Side-chain edits in a minibinder for a DnaD domain protein

The target is a bacterial DnaD domain protein with this sequence: MAERRMFAKTIIDSDAFLDMPLSSQALYFHLSMRADDDGFINNPKKIQRMVGCGDDDLKLLMAKKFILVFESGVIVIKHWKIHNYIRNDRYKPTLYQEEKAMLTDKESKAYTFSTNVLEPNENVGIPIDNQPVYQMDTQVRLGKDRLGKDRLVVIQKKIHDYYENNGFGSITHKTITDFAYWLEDLINIGATDEDAGEMIIHALGIAIDNNVRKYSYVNSILKDWEKRKFTSVKQVKSEDIKTANKQSKQPAGNRKPRSESYVAMQYEVFIREKQFDSGLTLTEYAKRKKLKTEEVEELKQYIAKQGEPN

Its binding site is a mostly helical patch near the N-terminus, which meets a 64-residue helical minibinder. The starting binder is: NHHSEMERKRRFTHKLAKLLQRFDEKYGRMSPAQQRAFEAGIERAIRTADEELADRLIRAIDAV

Computed backbone of the complex, before any changes:
Amino acid sequence: MAERRMFAKTIIDSDAFLDMPLSSQALYFHLSMRADDDGFINNPKKIQRMVGCGDDDLKLLMAKKFILVFESGVIVIKHWKIHNYIRNDRYKPTLYQEEKAMLTDKESKAYTFSTNVLEPNENVGIPIDNQPVYQMDTQVRLGKDRLGKDRLVVIQKKIHDYYENNGFGSITHKTITDFAYWLEDLINIGATDEDAGEMIIHALGIAIDNNVRKYSYVNSILKDWEKRKFTSVKQVKSEDIKTANKQSKQPAGNRKPRSESYVAMQYEVFIREKQFDSGLTLTEYAKRKKLKTEEVEELKQYIAKQGEPN
Amino acid sequence: NHHSEMERKRRFTHKLAKLLQRFDEKYGRMSPAQQRAFEAGIERAIRTADEELADRLIRAIDAV
């Protein structure tokens, strides 16, 4: 589940890094462990709570250029490629392609804003070659193949174009990020990349048909489908027919048996959010996700099965 | 002297990175009581820069 991250000595042994308060150093490590394979993190606020740090620690990381921050609220580890190498056959491109397009790494392995994108401060990277040797443990070996990353980029573009072409207005960076979250969540519960994209497109289509062209409405549809563990549009349509046939009965919640895969999905989401917020308790997670009492109990039992000794 | 100080800082930074990674790796295998105890210990180790506590926490996490 959690993958080990490497940290280059040329970065973490530098005076700039060592002079930071330990809370700032801890925040950097937590961000690095929760980054995607391109070094992007989409919600640093949860991670700040876990360290017991405030905005000052994040501001210090920005000021010292250990992280770069985008208007969307997405951040990136500047020295990601110096710290980590991901095998091509396991590499999953970031869903934050617009932010990535603002960066270059041609002159060093450190990310910098391209000359077409101005930042208030100079994008001065720590000069680095890749022979860092501070290893926590060895990462997975080298591979080669980048064809899979183009598929998700195409899917994201299709979603964004469909949104804008159908009267929802100009898509904001927040909404782009929210759809990236949805793609990730649907894929994590078992959808293929293409099926996850088609589900989001289908949810947008429902909003169009009902003349409620608001992201919040699409979000509520996707939340319902996630709760029901749908992983394809075909499955959504099949269950809609069954729901219509039973509409004299109560709300669906219990029509589809609550399976081991649903509980496993909640466990995986909890662990993933725990990586962004290590202080996150199951109680806080359950409140945030609005889990019912029975769902919380099932999740507790599932956690116990996974993690006995206790 | 500042050479000794920098070595101490470097040593603790390395332990902190290791501690946080091991905690993250083992978190899902911990009981809720273990999770709370390690979280409190990690917070204290960070606040006080306590190397011995960090070492004890790493060993305890590895045993999970």

The site combines nonpolar residues, including Leu18, Leu22, Ala26 and Phe29, with charged ones such as Arg4, Asp13 and Asp19. All structures and binding effects here are computed, not measured. Each mutant is made from, and compared with, the best design so far, called the working design.

Q: Binder Glu39, on helix 2, has no consistent contact with the target. What does Glu39Lys do?

A: It outperforms the starting binder in silico and becomes the working design. The binder shifts, and Lys39 hydrogen-bonds to the backbone of target Met50. Lysine can donate a hydrogen bond to a backbone carbonyl where charged glutamate cannot, which may explain the gain.

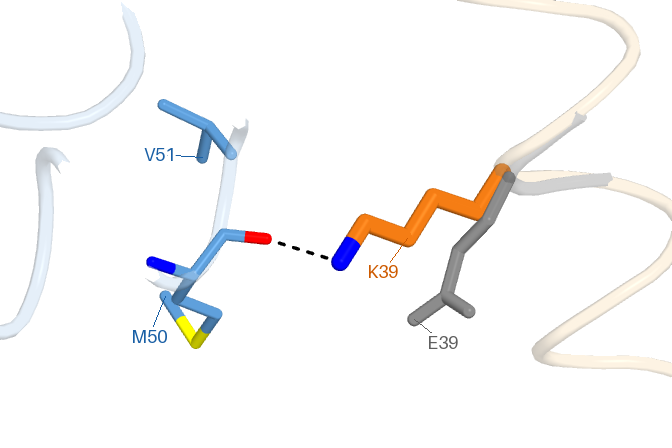
Glu39Lys near target Met50 and Val51, with the old binder overlaid on the new pose, the old side chain gray, the new one orange and target residues blue. Here and below, any dashes link polar atoms that lie close in one sampled model; the text goes by what most predictions agree on, which may be fewer bonds.

Q: Binder Glu25, on helix 1, forms a salt bridge with target Arg4. How does Glu25Trp fare?

A: The mutant is predicted to bind worse, so Glu25 stays. Tryptophan rests against Arg4 but cannot pair with its charge, a likely cost. The pose also moves: binder Thr13 loses target Phe29, and binder Gln21 trades packing against target Arg4 and Arg5 for Phe7.

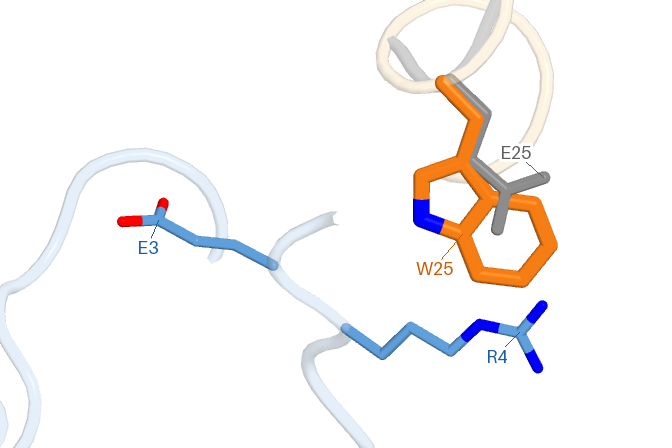
Glu25Trp beside target Glu3 and Arg4, with the old binder overlaid on the new pose.

Q: Binder Lys9, on helix 1, pairs with target Asp19, while Ile46, on helix 2, touches target Leu22. What follows from Lys9Arg/Ile46Asn?

A: The pair is predicted to be severely damaging and is dropped. No reliable bound arrangement emerges. Arginine preserves the charge, whereas asparagine brings a polar group to a nonpolar contact, but neither edit is tested alone.

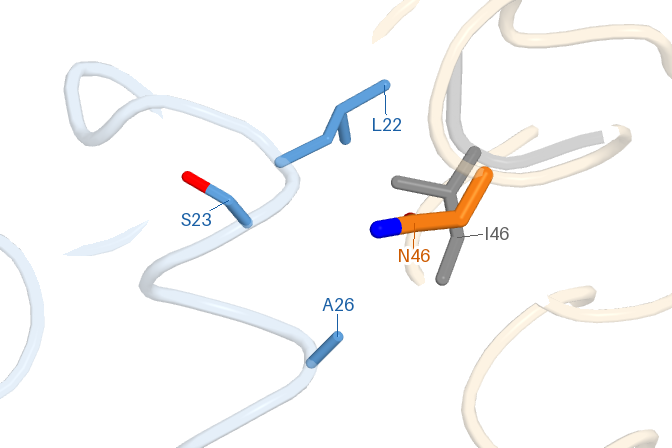
Ile46Asn with target Leu22, Ser23 and Ala26.

Q: Binder Leu20, on helix 1, lies against target Ala26, Phe29, His30 and Met33. What about Leu20Val?

A: This edit is predicted to be advantageous and is carried forward. Valine keeps those contacts except Met33. As the binder shifts, its Leu16 reaches target Leu22, and its Phe23 and Asp24 engage target His30, although its Gln21 loses packing against target Arg5. A shorter side chain may let the helix settle more favorably.

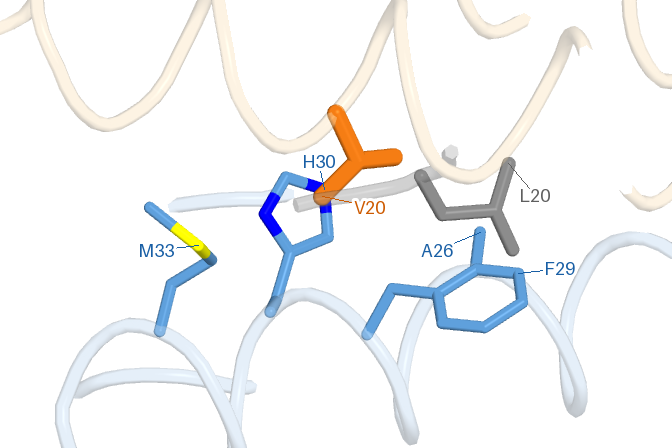
Leu20Val among target Ala26, Phe29, His30 and Met33.

Q: Next along the helix, binder Gln21 contacts target Arg4 and Met33. How does Gln21Leu compare?

A: It underperforms in silico, and glutamine remains. Leucine touches target Phe7 and Met33 but leaves Arg4, which also loses its salt bridge to binder Glu25. A polar side chain probably suits this charged edge better.

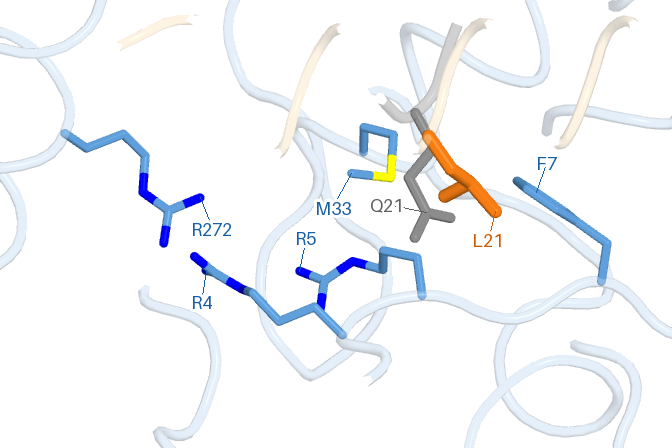
Gln21Leu with target Arg4, Arg5, Phe7 and Met33.

Q: Binder Thr13, on helix 1, hydrogen-bonds to target Gln25 amid Phe17, Leu18 and Phe29. What happens with Thr13Met?

A: The mutant is predicted to bind far worse and is set aside. It cannot be placed on the target with confidence. Methionine lacks the hydroxyl for that hydrogen bond and may be too long for the space.

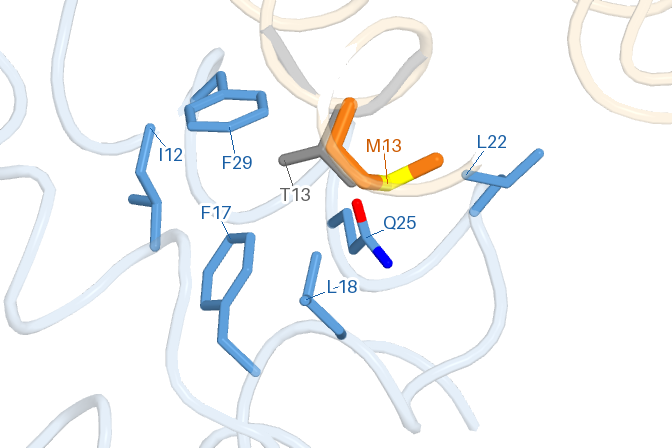
Thr13Met overlaid on the earlier pose, near target Phe17, Leu18, Gln25 and Phe29.

Q: Binder Phe12, on helix 1, leans on target Leu22. Does Phe12Ile matter?

A: It is predicted to be tolerated, with essentially no change, and the working design keeps Phe12. Isoleucine also meets Leu22, suggesting that this nonpolar contact needs no aromatic ring.

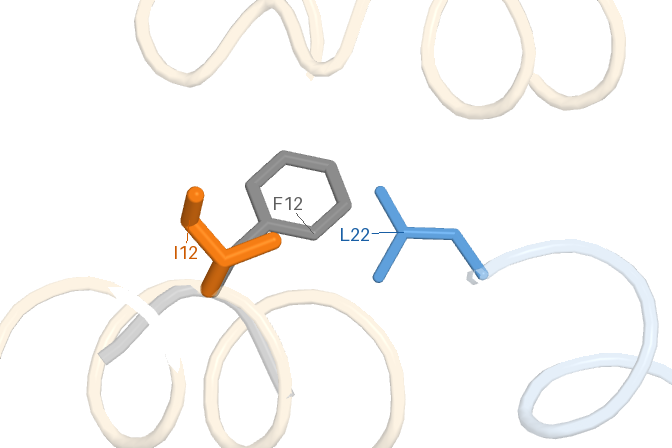
Phe12Ile beside target Leu22, with the old binder overlaid on the new pose.

Q: Binder Ala54, on helix 3, makes no lasting target contact. What is the effect of Ala54Met?

A: Predicted binding is about the same, so the edit is not kept. Methionine only grazes target Leu22, presumably too lightly to matter.

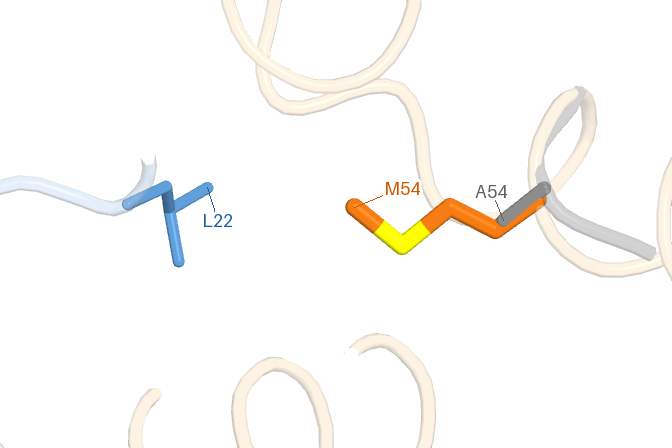
Ala54Met with target Leu22.

Q: On helix 1, binder Arg10 touches target Asp13, and binder Leu16 meets target Leu22, Gln25, Ala26 and Phe29. How does Arg10Ile/Leu16His perform?

A: It underperforms by a wide margin in silico and is discarded. Its binding geometry is uncertain. Removing a positive charge beside aspartate could hurt, as could putting polar histidine against a largely nonpolar surface; this mutant cannot separate the two.

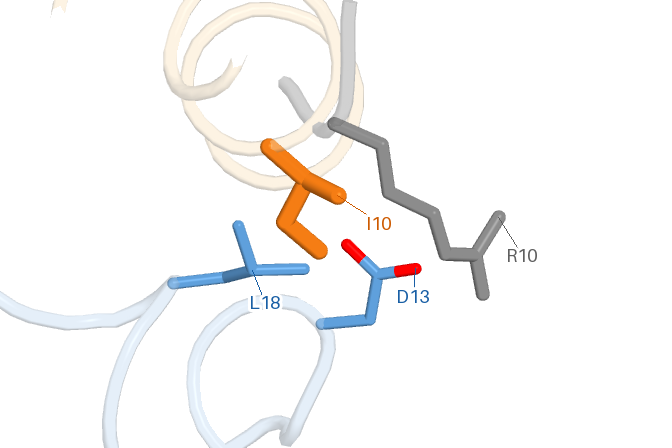
Arg10Ile overlaid on the earlier pose, near target Asp13 and Leu18.

Q: With binder Leu16 spanning target Leu22, Gln25, Ala26 and Phe29, what does Leu16Ile do?

A: The edit is predicted to be highly damaging, and leucine stays. Isoleucine retains only Ala26 and Phe29, and binder Phe23 loses target His30. Though equal in size, isoleucine branches nearer the backbone, so shape appears to matter here as well as hydrophobicity.

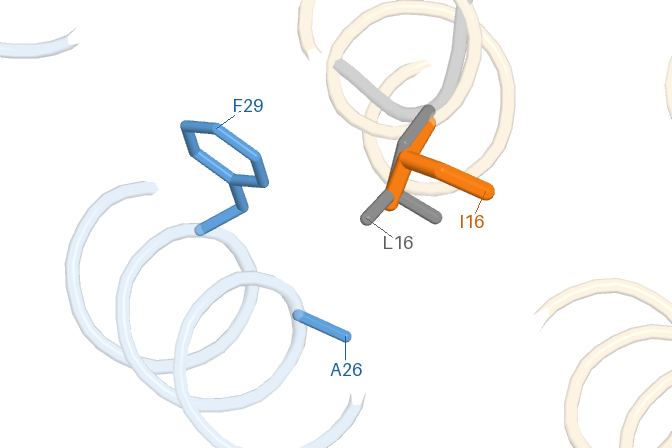
Leu16Ile against target Ala26 and Phe29, with the old binder overlaid on the new pose.

Q: On helix 1, binder Ala17 sits against target Phe7 and Phe29, while binder Lys18 has no regular target partner. What comes of Ala17Glu/Lys18Arg?

A: Much worse binding is predicted, and neither edit is adopted. No dependable pose is found. Burying glutamate between aromatic rings is a plausible cause, though a contribution from Lys18Arg cannot be excluded.

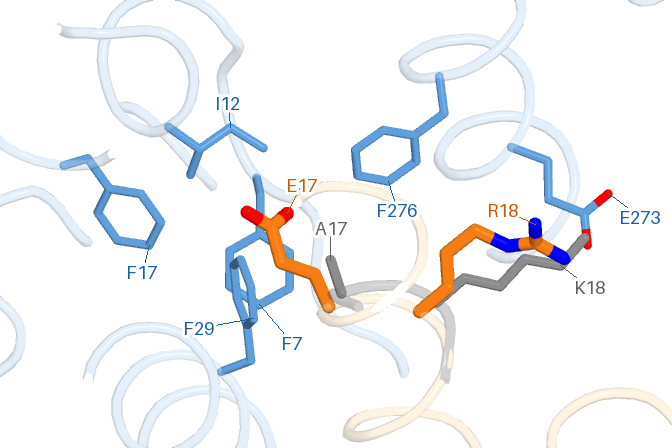
Ala17Glu/Lys18Arg overlaid on the earlier pose, near target Phe7, Phe29, Glu273 and Phe276.

Q: Binder Arg10 contacts target Asp13, and binder Ala17 contacts target Phe7 and Phe29. What about Arg10Trp/Ala17Leu?

A: This mutant greatly underperforms the working design in silico and is not retained. Tryptophan touches and hydrogen-bonds to Asp13, and leucine still meets both rings. Elsewhere, some contacts form, while binder Met6 loses target Leu18 and binder Thr13 loses target Phe29. Added bulk may disturb the helix's fit, but the contacts do not clearly explain so large a drop.

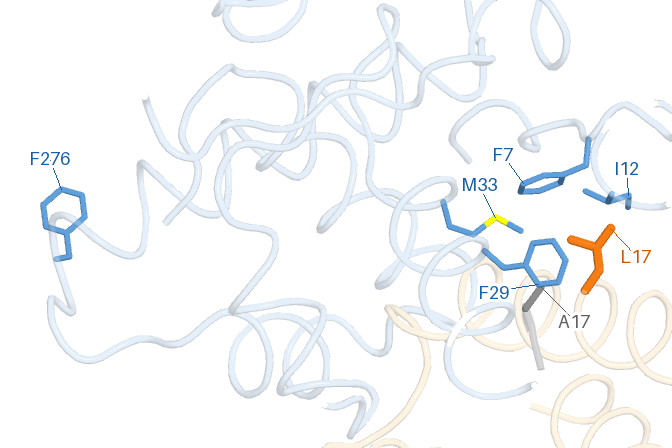
Ala17Leu among target Phe7, Ile12, Phe29 and Met33.

Q: Binder Phe38, on helix 2, has no persistent contact with the target. How does Phe38Tyr fare?

A: The edit is neutral in silico, and phenylalanine stays. Tyrosine also remains clear of the target, so its hydroxyl probably has nothing there to engage.

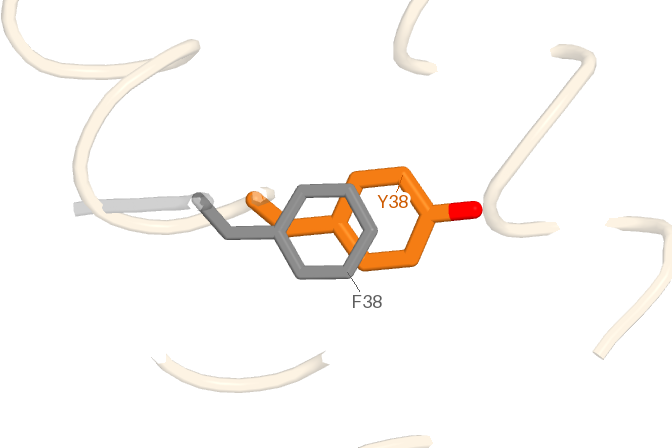
Phe38Tyr, with no target residue close enough to be drawn.

Q: Binder Gln35, also on helix 2, likewise lacks a steady target partner. What happens with Gln35Trp?

A: It is predicted to be tolerated without benefit, leaving the working design unchanged. The pose shifts and tryptophan reaches target Met50, but this extra contact seems to add little overall.

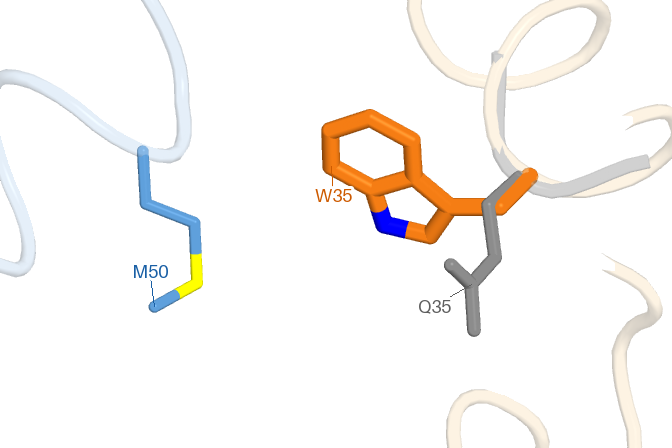
Gln35Trp near target Met50, with the old binder overlaid on the new pose.

Q: Binder Phe12 touches target Leu22, and binder Val20 touches target Ala26, Phe29 and His30. How does Phe12Ile/Val20Ala compare?

A: It is predicted to bind better, and both edits join the working design. Ile12 keeps Leu22, and Ala20 keeps Phe29 and His30. In the shifted pose, binder Lys9, Lys39 and Ile46 gain contacts with target Asp19, Met50 and Ala26, respectively, while binder Leu16 loses target Gln25 and Ala26. Since Phe12Ile alone is neutral, the smaller residue at position 20 probably drives the gain, though the edits could cooperate.

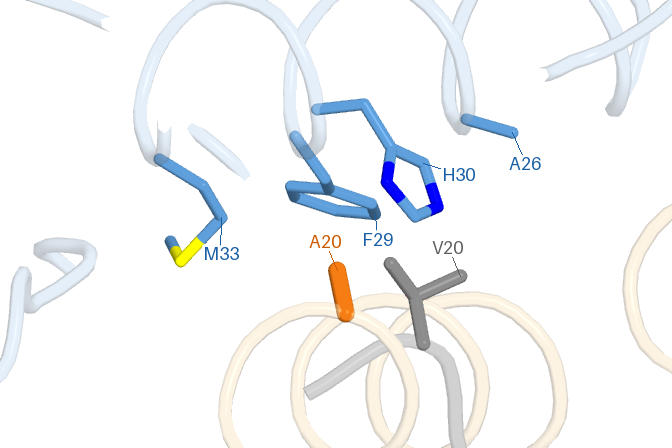
Val20Ala with target Ala26, Phe29, His30 and Met33.

The best design overall carries Phe12Ile/Leu20Ala/Glu39Lys and is predicted to bind far better than the starting binder. Its sequence is: NHHSEMERKRRITHKLAKLAQRFDEKYGRMSPAQQRAFKAGIERAIRTADEELADRLIRAIDAV

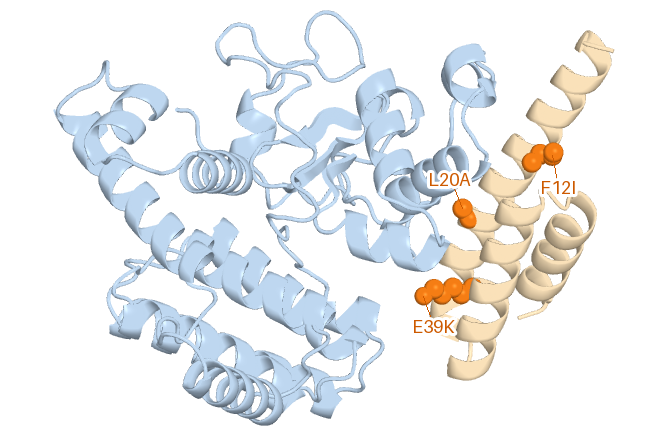
The whole final complex, with the target pale blue, the binder pale orange and side chains that differ from the start as orange spheres.

The predictions favor an interface carried by binder helix 1, fitted closely against the surface around target Leu22 and Phe29. On that helix, they prefer threonine at 13 for its hydrogen bond to target Gln25, leucine at 16, and a small nonpolar residue at 20. Position 12 accepts phenylalanine or isoleucine. At the edges, binder Gln21 and Glu25 suit target Arg4, and binder Lys39 suits the region around target Met50. Binder Lys9, Arg10, Ala17 and Ile46 also look worth keeping, although the evidence comes only from paired edits.

The predictions argue against methionine at binder position 13, branching near the backbone at 16, and nonpolar replacements beside target Arg4. More tentatively, they disfavor charge or bulk at binder position 17. Larger side chains at the outlying positions 35, 38 and 54 bring no predicted gain.